# Fitting a nanobody to an SCP-2 sterol transfer protein

A phenylalanine juts from a helix of our target, flanked by methionines, and side chains from the nanobody gather around its ring. The target is an SCP-2 sterol transfer family protein from a Gammaproteobacteria bacterium.

Its sequence is: MGFKFLSDEWFAEVDKIREEAGDLEIPEQLADLKLNLVITEAPQGDAQMLMNGGNIEKGNDPDCATTLTVPYDLAKKLFIDGDNQAAMQGFMSGQIKVDGDMSKLMSMQTVQPSDKQQELQEKIRSMTEA

The starting nanobody is: QVQLQESGGGLVQAGGSLRLSCAASGTIAKDNVMGWYRQAPGKERELVAGITSGGSTRYADSVKGRFTISRDNAKNTVYLQMNSLKPEDTAVYYCAVIQFLRYPPFRMLYYWGQGTQVTVSS

The predicted pose of the binder on its target:
């Protein structure tokens, strides 16, 4: 039993879990990373999110250099299930669209997230409806 | 870290052929895509062709039937055979390795080569 991915209730629960987590100990190299996310074909319409360091925020930042556009079912596999095979296949089929500055921003993603960030993601995964 | 070195670019007449090579060094995740992007002056960098470690391929519509991507996993080297070249193929061609990482929630990690110029004269 859980919350439907990208529903208003899901976002509210993500906010609650994020507030309860406190300091995520985000590595310096990840703290400045911004990525706009557009999720298409969601049950409640297209959704916009911003990954801002270790935080997920509702809405897009118009100043962000890079936007990733992904359909709902694939986005769930990527962001919730961590399915790297689905990610690769989605890229190869053209389902994942990357717009903006690809040359600089993507190189900063080599750094591993902290244990606290990983714990937060596991809590989000566990409360998300399968 | 992954480092990429492209070679094989140059000047060629329309209708001609070139073969690009790109050797990757460093540690590459098992599930990856190696590929080629290109960027013409005043345009955004666009995917030309990609190939998974398992051999599945993707091509831009503009190059299908003319370009062939291949990969030697033992050498971590990707090749682009470019036939029937047109002036519109003129661009800097970048080798890329794309890895997919889970945390923080999904990441697409790109490694880029320095680029090699391909010029197709009419």
């Amino acid at each position: 039993m859980g919350f439907k991915f990208l529903s208003d209730e899901w976002f509210a629960e993500v906010d609650k879990i994020r507030e309860e987590a406190g300091d995520l100990e985000i590595p310096e190299q990840l703290a400045d990373l911004k990525l706009n996310l557009v999720i298409t074909e969601a049950p409640q319409g297209d959704a916009q999110m911003l990954m801002n360091g270790g935080n997920i925020e509702k809405g897009n930042d118009p100043d962000c250099a890079t936007t990733l556009t992904v359909p709902y079912d694939l986005a769930k596999k990527l962001f919730i299930d961590g399915d790297n095979q689905a990610a690769m296949q989605g890229f190869m089929s053209g389902q994942i669209k990357v717009d903006g500055d690809m040359s600089k921003l993507m190189s900063m993603q080599t750094v591993q997230p902290s244990d606290k960030q990983q714990e937060l993601q596991e809590k989000i995964r566990s409360m998300t409806e399968a | 870290q992954v480092q990429l070195q492209e070679s094989g670019g140059g000047l060629v007449q329309a209708g001609g052929s070139l073969r690009l090579s790109c050797a990757a060094s460093g540690t590459i995740a098992k599930d990856n895509v190696m590929g080629w992007y290109r960027q013409a002056p005043g345009k955004e960098r666009e995917l030309v062709a990609g190939i998974t470690s398992g051999g599945s391929t993707r091509y831009a519509d503009s190059v299908k039937g003319r370009f062939t991507i291949s990969r030697d996993n033992a050498k971590n080297t990707v090749y682009l055979q470019m036939n029937s070249l047109k002036p519109e193929d003129t661009a800097v061609y970048y080798c890329a390795v794309i890895q997919f990482l889970r945390y923080p929630p999904f990441r697409m990690l790109y490694y880029w080569g320095q680029g090699t110029q391909v010029t197709v004269s009419s």

All structures and binding outcomes here are computed predictions, with nothing measured at the bench. Each candidate is made from the best design so far, called the parent, and compared with it. Residues are numbered sequentially along each chain, without an antibody numbering scheme. Of the binder's loops, CDR1 and CDR2 face the helix carrying target M88, F91 and M92, while the long CDR3 also reaches toward target L78 and F79.

## CDR3 and the F91 helix

Binder Y103 lies against target P113, Q118 and Q121 and hydrogen bonds to E122, while binder Q99, also in CDR3, has no steady partner. What is the consequence of Q99D with Y103L? Reduced binding is predicted, so the parent stays.

Binder L103 keeps only target Q121, and D99 still finds no partner. Leucine probably covers this surface less well than a broad ring, though the added negative charge could also contribute.

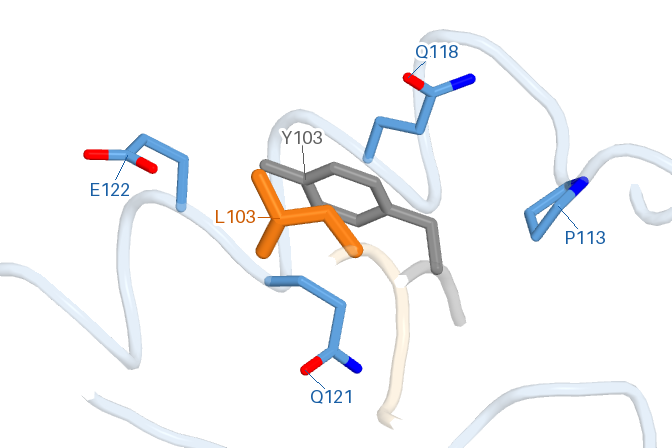
Y103L beside target P113, Q118, Q121 and E122, with the old side chain gray, the new one orange and target residues blue. The close-ups each come from a single predicted structure, whose polar contacts are dashed; the text counts only contacts that most of the models share.

In CDR1, V33 nestles against target M88, F91 and M92. In CDR3, R102 touches target G82 and sits near the like charge of target R125. Would V33W with R102N help or hurt? Hurt, and badly, according to the prediction.

No reliable pose emerges. Tryptophan may be too bulky for the space valine fills, but this pair alone cannot assign the blame.

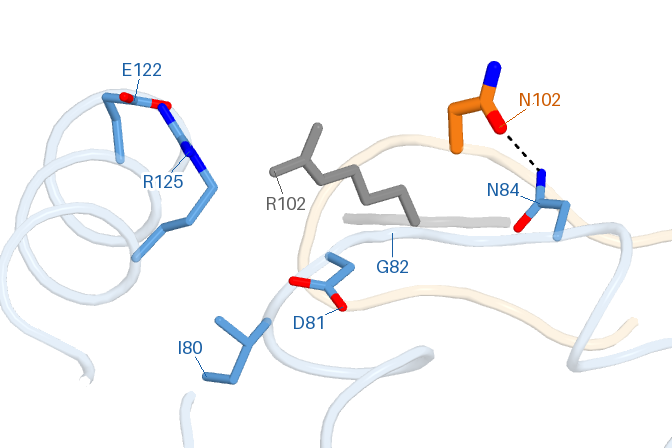
R102N near target G82, N84 and R125.

Binder I98 touches target F91, while binder F100 covers target A87, M88 and F91 and hydrogen bonds through its backbone to N84. Which binds more strongly, the parent or a candidate with I98L and F100E? The parent, by a wide predicted margin.

The candidate cannot be placed with confidence. A charged glutamate is probably a poor substitute for a ring on this greasy helix face, and the altered branching at position 98 may matter too.

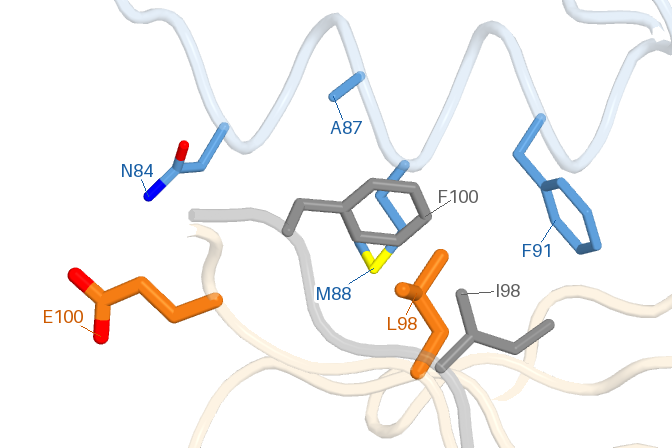
F100E and I98L laid onto the parent's pose, with target N84, A87, M88 and F91.

In CDR2, R58 hydrogen bonds to the backbone of target F91 and leans on M92. In CDR3, L109 touches target Q109. Does binding get worse or better with R58L and L109M? Much worse, the prediction suggests.

The modelled arrangement is too uncertain to read. Leucine's side chain cannot make arginine's hydrogen bond, a plausible cost, although the methionine's share is unknown.

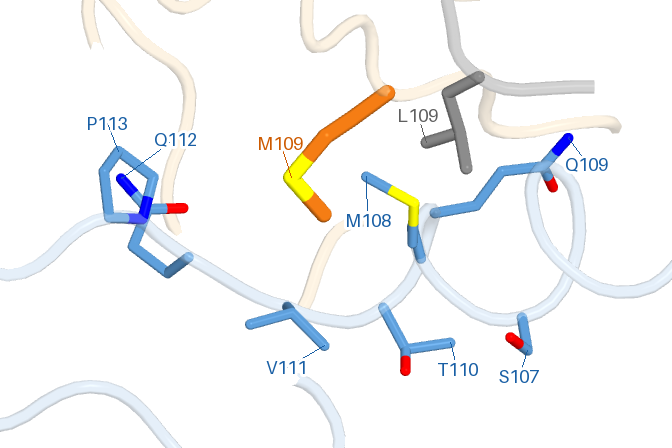
L109M alongside the target loop from S107 to P113.

The binder's M108 rests on target F91 and V98, and binder Q99 remains without a partner. What does Q99D with M108I do to affinity? It lowers the predicted affinity.

Binder I108 meets target L68 instead, and binder R107 picks up target M51. A shorter, branched side chain may struggle to follow methionine's path to F91. Yet both candidates carrying Q99D have lost ground, so the aspartate is also a suspect.

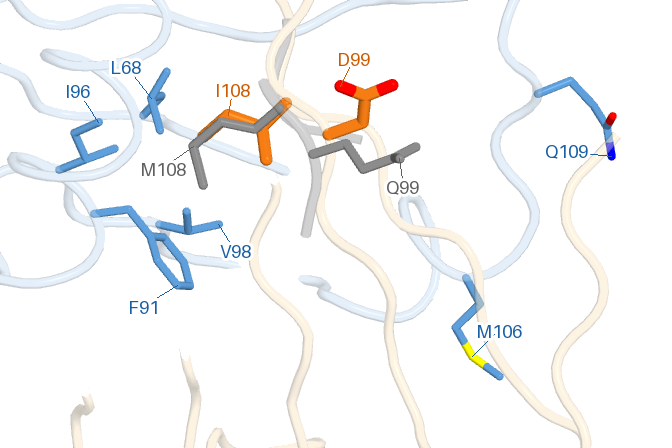
M108I and Q99D with target L68, F91, I96 and V98.

## Around target M92 and N84

In CDR2, S56 only grazes target M92, while binder R102 still sits by target G82 and R125. Is it true that S56L with R102N leaves binding unaffected? No, predicted binding rises, and this candidate becomes the parent.

Binder L56 now presses against target M92, binder N102 touches target G82 and hydrogen bonds to its backbone, and binder Y111 gains target Q109. Better hydrophobic cover and relief of charge repulsion could both help. Since R102N is acceptable here, V33W looks the likelier cause of the earlier loss.

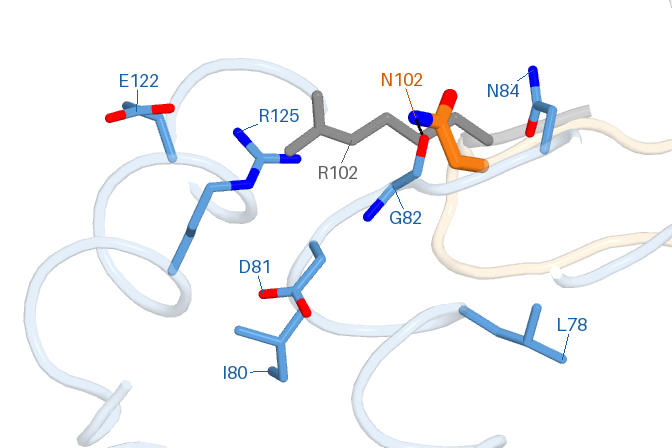
R102N among target L78, G82, N84 and R125.

Binder F100 still spans target A87, M88 and F91, and binder Y111 has its new contact with target Q109. What follows from F100Y with Y111N? Sharply reduced binding is predicted.

There is no dependable pose to inspect. Tyrosine adds just a hydroxyl, but burying one without a partner is costly, which may be the trouble at position 100. Removing the ring at 111 is another possible cause.

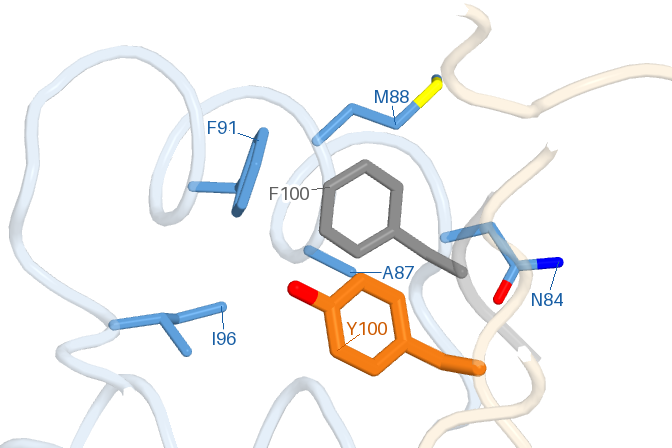
F100Y with target N84, A87, M88, F91 and I96.

In this parent, D31 of CDR1 brushes target N84, Q85 and M88, and T57 of CDR2 brushes target M92. Would D31Y with T57N help or hurt? Neither, really: predicted binding is about the same, and the parent is kept.

Binder Y31 settles against the residues aspartate only skimmed, N57 stays marginal, and binder Y111 loses target Q109. Extra contact at this edge need not bring a net gain.

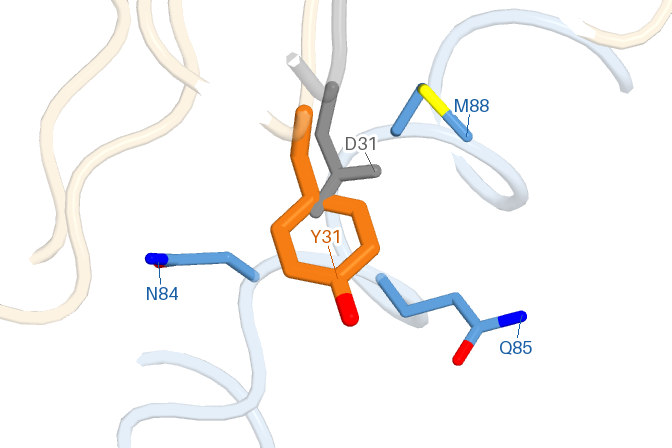
D31Y facing target N84, Q85 and M88.

## The tip of CDR3

Binder Y103 lies on target P113, Q118 and Q121. Binder R107 touches the target's M108 and hydrogen bonds to the backbone of target V111. How does Y103F with R107L rank against the parent? The candidate appears stronger in the prediction, and both mutations carry forward.

Binder F103 keeps target P113 and Q121 and adds L30, G54 and Q112, while binder L107 meets target L33 and M108. Nearby, binder P104 gains target L33 and M51, and binder P105 gains target G54. Shedding a hydroxyl and a charge may let the loop sit more snugly in these largely nonpolar surroundings. That apparently outweighs the losses, which include the hydrogen bonds to target V111 and G82 and binder F106's contact with target A87.

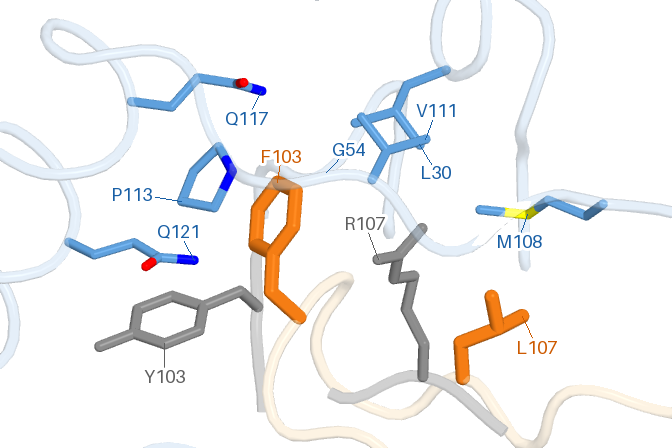
Y103F and R107L with target L30, G54, M108, V111, P113 and Q121.

Binder N102 now touches target G82 and hydrogen bonds to N84 through both backbone and side chain. Binder L109 rests on the target's M108. Is binding worse or better with N102H and L109A? Most likely worse, going by the prediction.

Binder H102 merely skims target G82, N84 and R125, A109 has no lasting contact, and the loop tip trades some partners. Histidine may not reproduce asparagine's hydrogen bond geometry, and alanine is probably too short to reach.

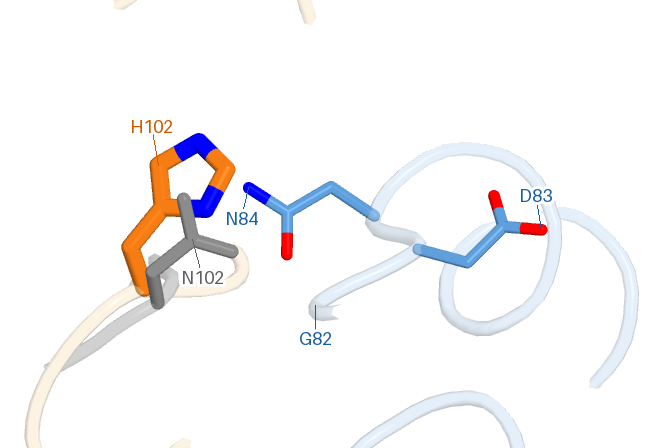
N102H next to target G82, D83 and N84.

Binder P104 sits against target L33, M51 and M108, just along the loop from N102 and its bonds to target N84. What does N102Y with P104S do to affinity? The computed affinity falls steeply.

Binder Y102 hardly reaches target N84 and R125, and S104 makes only glancing contact with target M51, G54 and Q121. Binder P105 loses target M51 and G54, though it gains L78. Serine gives up proline's rigidity and nonpolar surface, which, along with the missing N84 bonds, could loosen the tip.

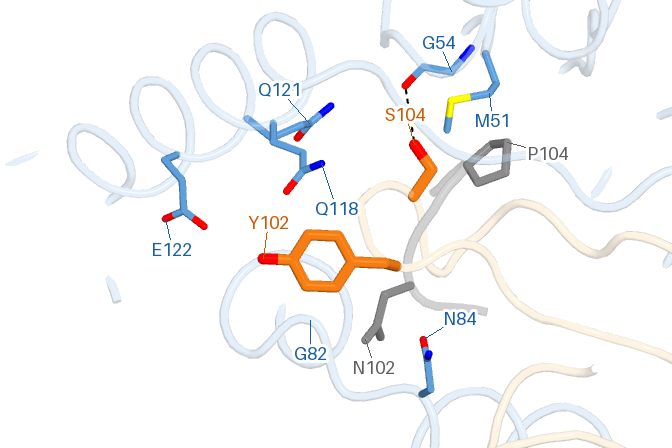
P104S and N102Y with target M51, G54, G82, N84 and Q121.

## CDR2 and the methionines

Binder L56 lies against target M92, and L101 in CDR3 lightly touches target N84 and T110. Would L56M with L101I leave binding unchanged? No, it is expected to drop.

Binder M56 still meets target M92, and I101 still grazes target N84. Farther off, binder F103 loses target G54 and Q112 while gaining Q117, and binder P104 loses target L33. The mutated residues' own contacts explain little, though isoleucine's branching might nudge the loop.

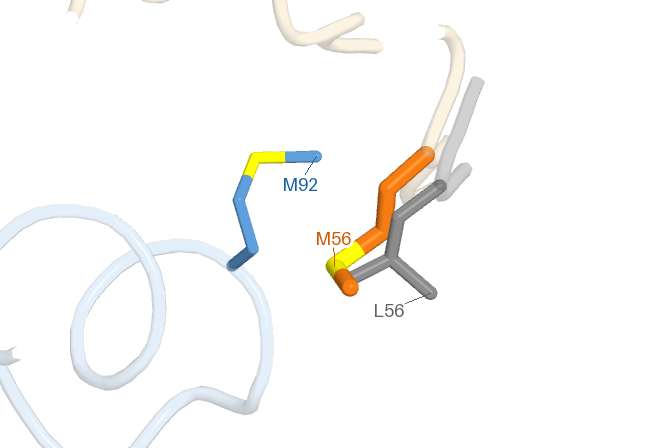
L56M beside target M92.

Also in CDR2, G50 is just within reach of target M92, and T52 fits against target M88 and M92. What is the effect of G50D with T52V? Weaker predicted binding.

Binder D50 contacts target M92, but V52 only brushes the methionines. Binder R58 loses its hydrogen bond to target F91, and binder Y37 and Y110 lose target M102 and L105, respectively, although binder L107 picks up the latter. Inserting a charged side chain where glycine had none may disturb how this face sits.

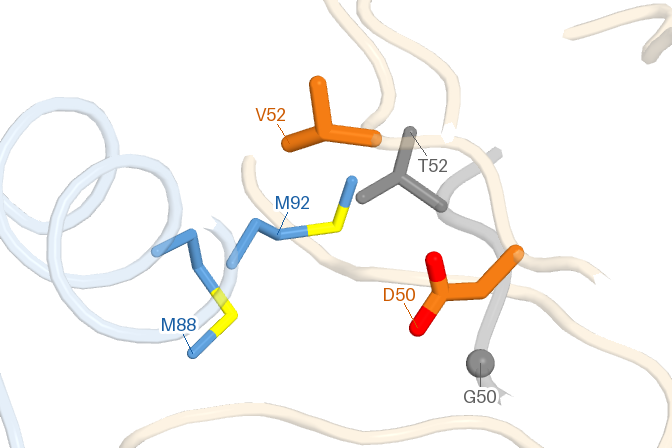
T52V and G50D facing target M88 and M92.

## CDR3 and the hydrophobic cluster at F79

Binder F106 is surrounded by target L37, M49, I56, A75, L78 and F79, while binder R58 holds the backbone of target F91. Would R58Y with F106W help or hurt? The pair is predicted to hurt a great deal.

No trustworthy pose results. Tryptophan may overfill the space around phenylalanine, and tyrosine may be unable to recreate arginine's hydrogen bond.

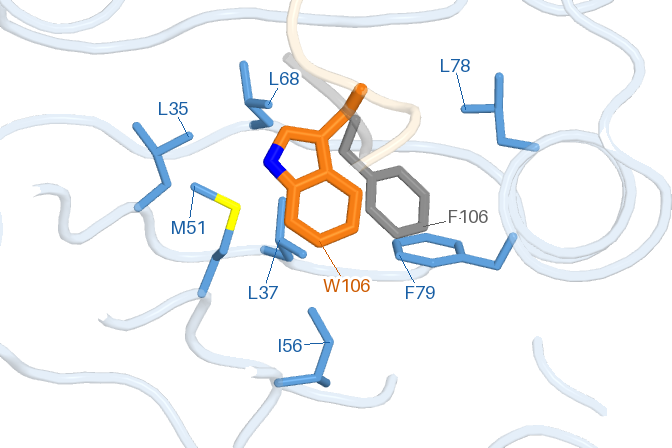
F106W among target L35, L37, M51, I56, L68, L78 and F79.

In CDR1, I28 makes no steady contact with the target, and binder L101 only skims target N84 and T110. Which binds more strongly, the parent or a candidate with I28L and L101P? The candidate, by prediction, and it becomes the new parent.

Binder L28 remains out of contact and P101 just grazes target N84, so direct contacts do not explain the gain. However, binder N102 now nestles against target N84, and binder Y111 hydrogen bonds to the backbone of target M108. Proline may steady CDR3 in a useful shape, though an effect of I28L cannot be excluded.

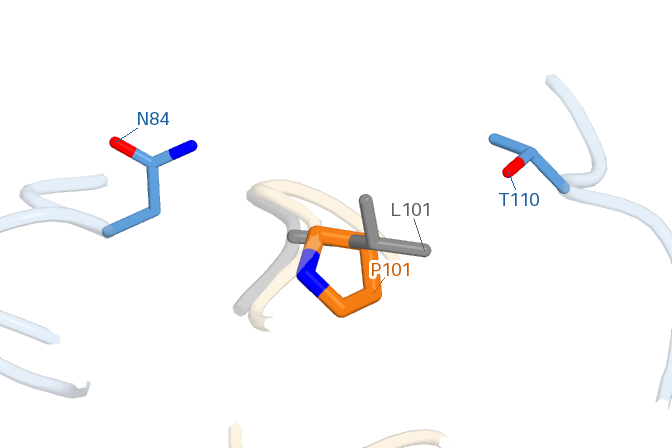
L101P near target N84 and T110.

Binder F106 occupies its hydrophobic cluster, while binder Y110 covers target M102 and L105 and forms a backbone-to-backbone hydrogen bond with target S107. Does binding get worse or better with F106D and Y110N? Far worse, in the prediction.

The pose shifts. Binder D106 only brushes target L30 and V111, and N110 only brushes target M102, L105 and M108. Binder F103 loses target L30 and G54, and new contacts elsewhere do not compensate. Burying a charge among nonpolar residues is probably very costly, and asparagine cannot supply tyrosine's broad surface.

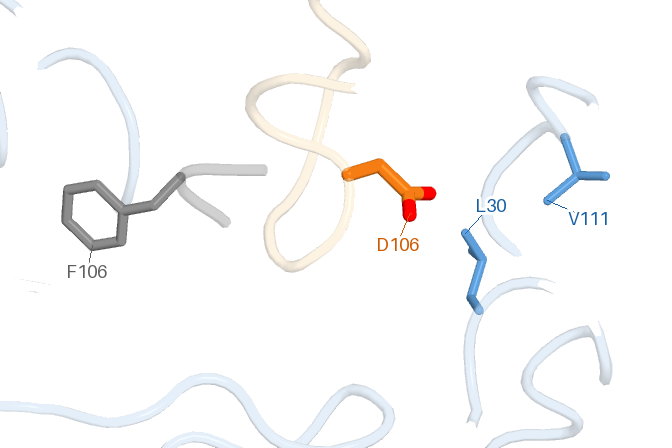
F106D with target L30 and V111, the parent laid onto the candidate's pose.

Binder P105 tucks against target I56 and F79, and binder R58 still engages target F91 and M92. What does R58V with P105R do to affinity? It greatly lowers the predicted affinity, and the parent stays.

The complex cannot be modelled confidently. Arginine seems ill suited to proline's compact, greasy spot. Valine, like leucine and tyrosine before it, may also forfeit the hydrogen bond at position 58, though that position is never changed alone.

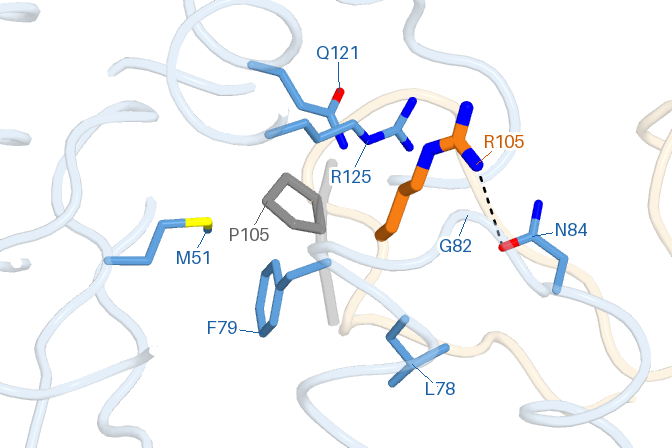
P105R with target M51, L78, F79, Q121 and R125.

## The whole interface

The best design carries I28L, S56L, L101P, R102N, Y103F and R107L. It is predicted to bind far better than the starting nanobody, with a confidently modelled interface.

Its sequence is: QVQLQESGGGLVQAGGSLRLSCAASGTLAKDNVMGWYRQAPGKERELVAGITSGGLTRYADSVKGRFTISRDNAKNTVYLQMNSLKPEDTAVYYCAVIQFPNFPPFLMLYYWGQGTQVTVSS

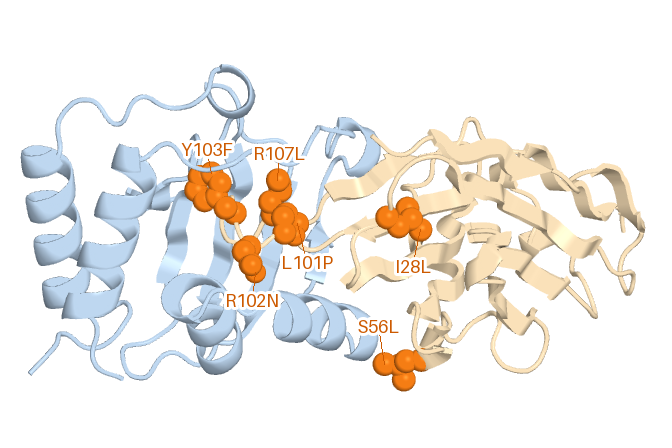
The final complex, with the target pale blue, the binder pale orange and side chains that differ from the start as orange spheres.

Every candidate pairs its mutations, so lessons about single positions are inferences. Above all, the predictions favor a nonpolar CDR3 tip: phenylalanine at 106 in the cluster around target F79, compact prolines at 104 and 105, phenylalanine at 103 by target L30 and P113, and leucine at 107 by target L33. Just before the tip, they favor proline at 101 and a small polar asparagine at 102, beside target N84.

Along the target's F91 helix, the preferred binder keeps V33, I98, F100 and its own M108 as a close-fitting hydrophobic surface. CDR2 supplies T52 and L56 against target M92, a tiny G50, and R58 for the backbone hydrogen bond. Binder Y110 and the framework rings Y37 and W112 cover target M102.

The predictions discourage new charges at binder positions 50, 99, 100, 105 and 106, larger side chains at 33, 100 and 106, and giving up R58 or the contacts made by L109 and Y110. They favor nonpolar side chains sized to the space available, with polar groups placed where the target offers a hydrogen bond partner.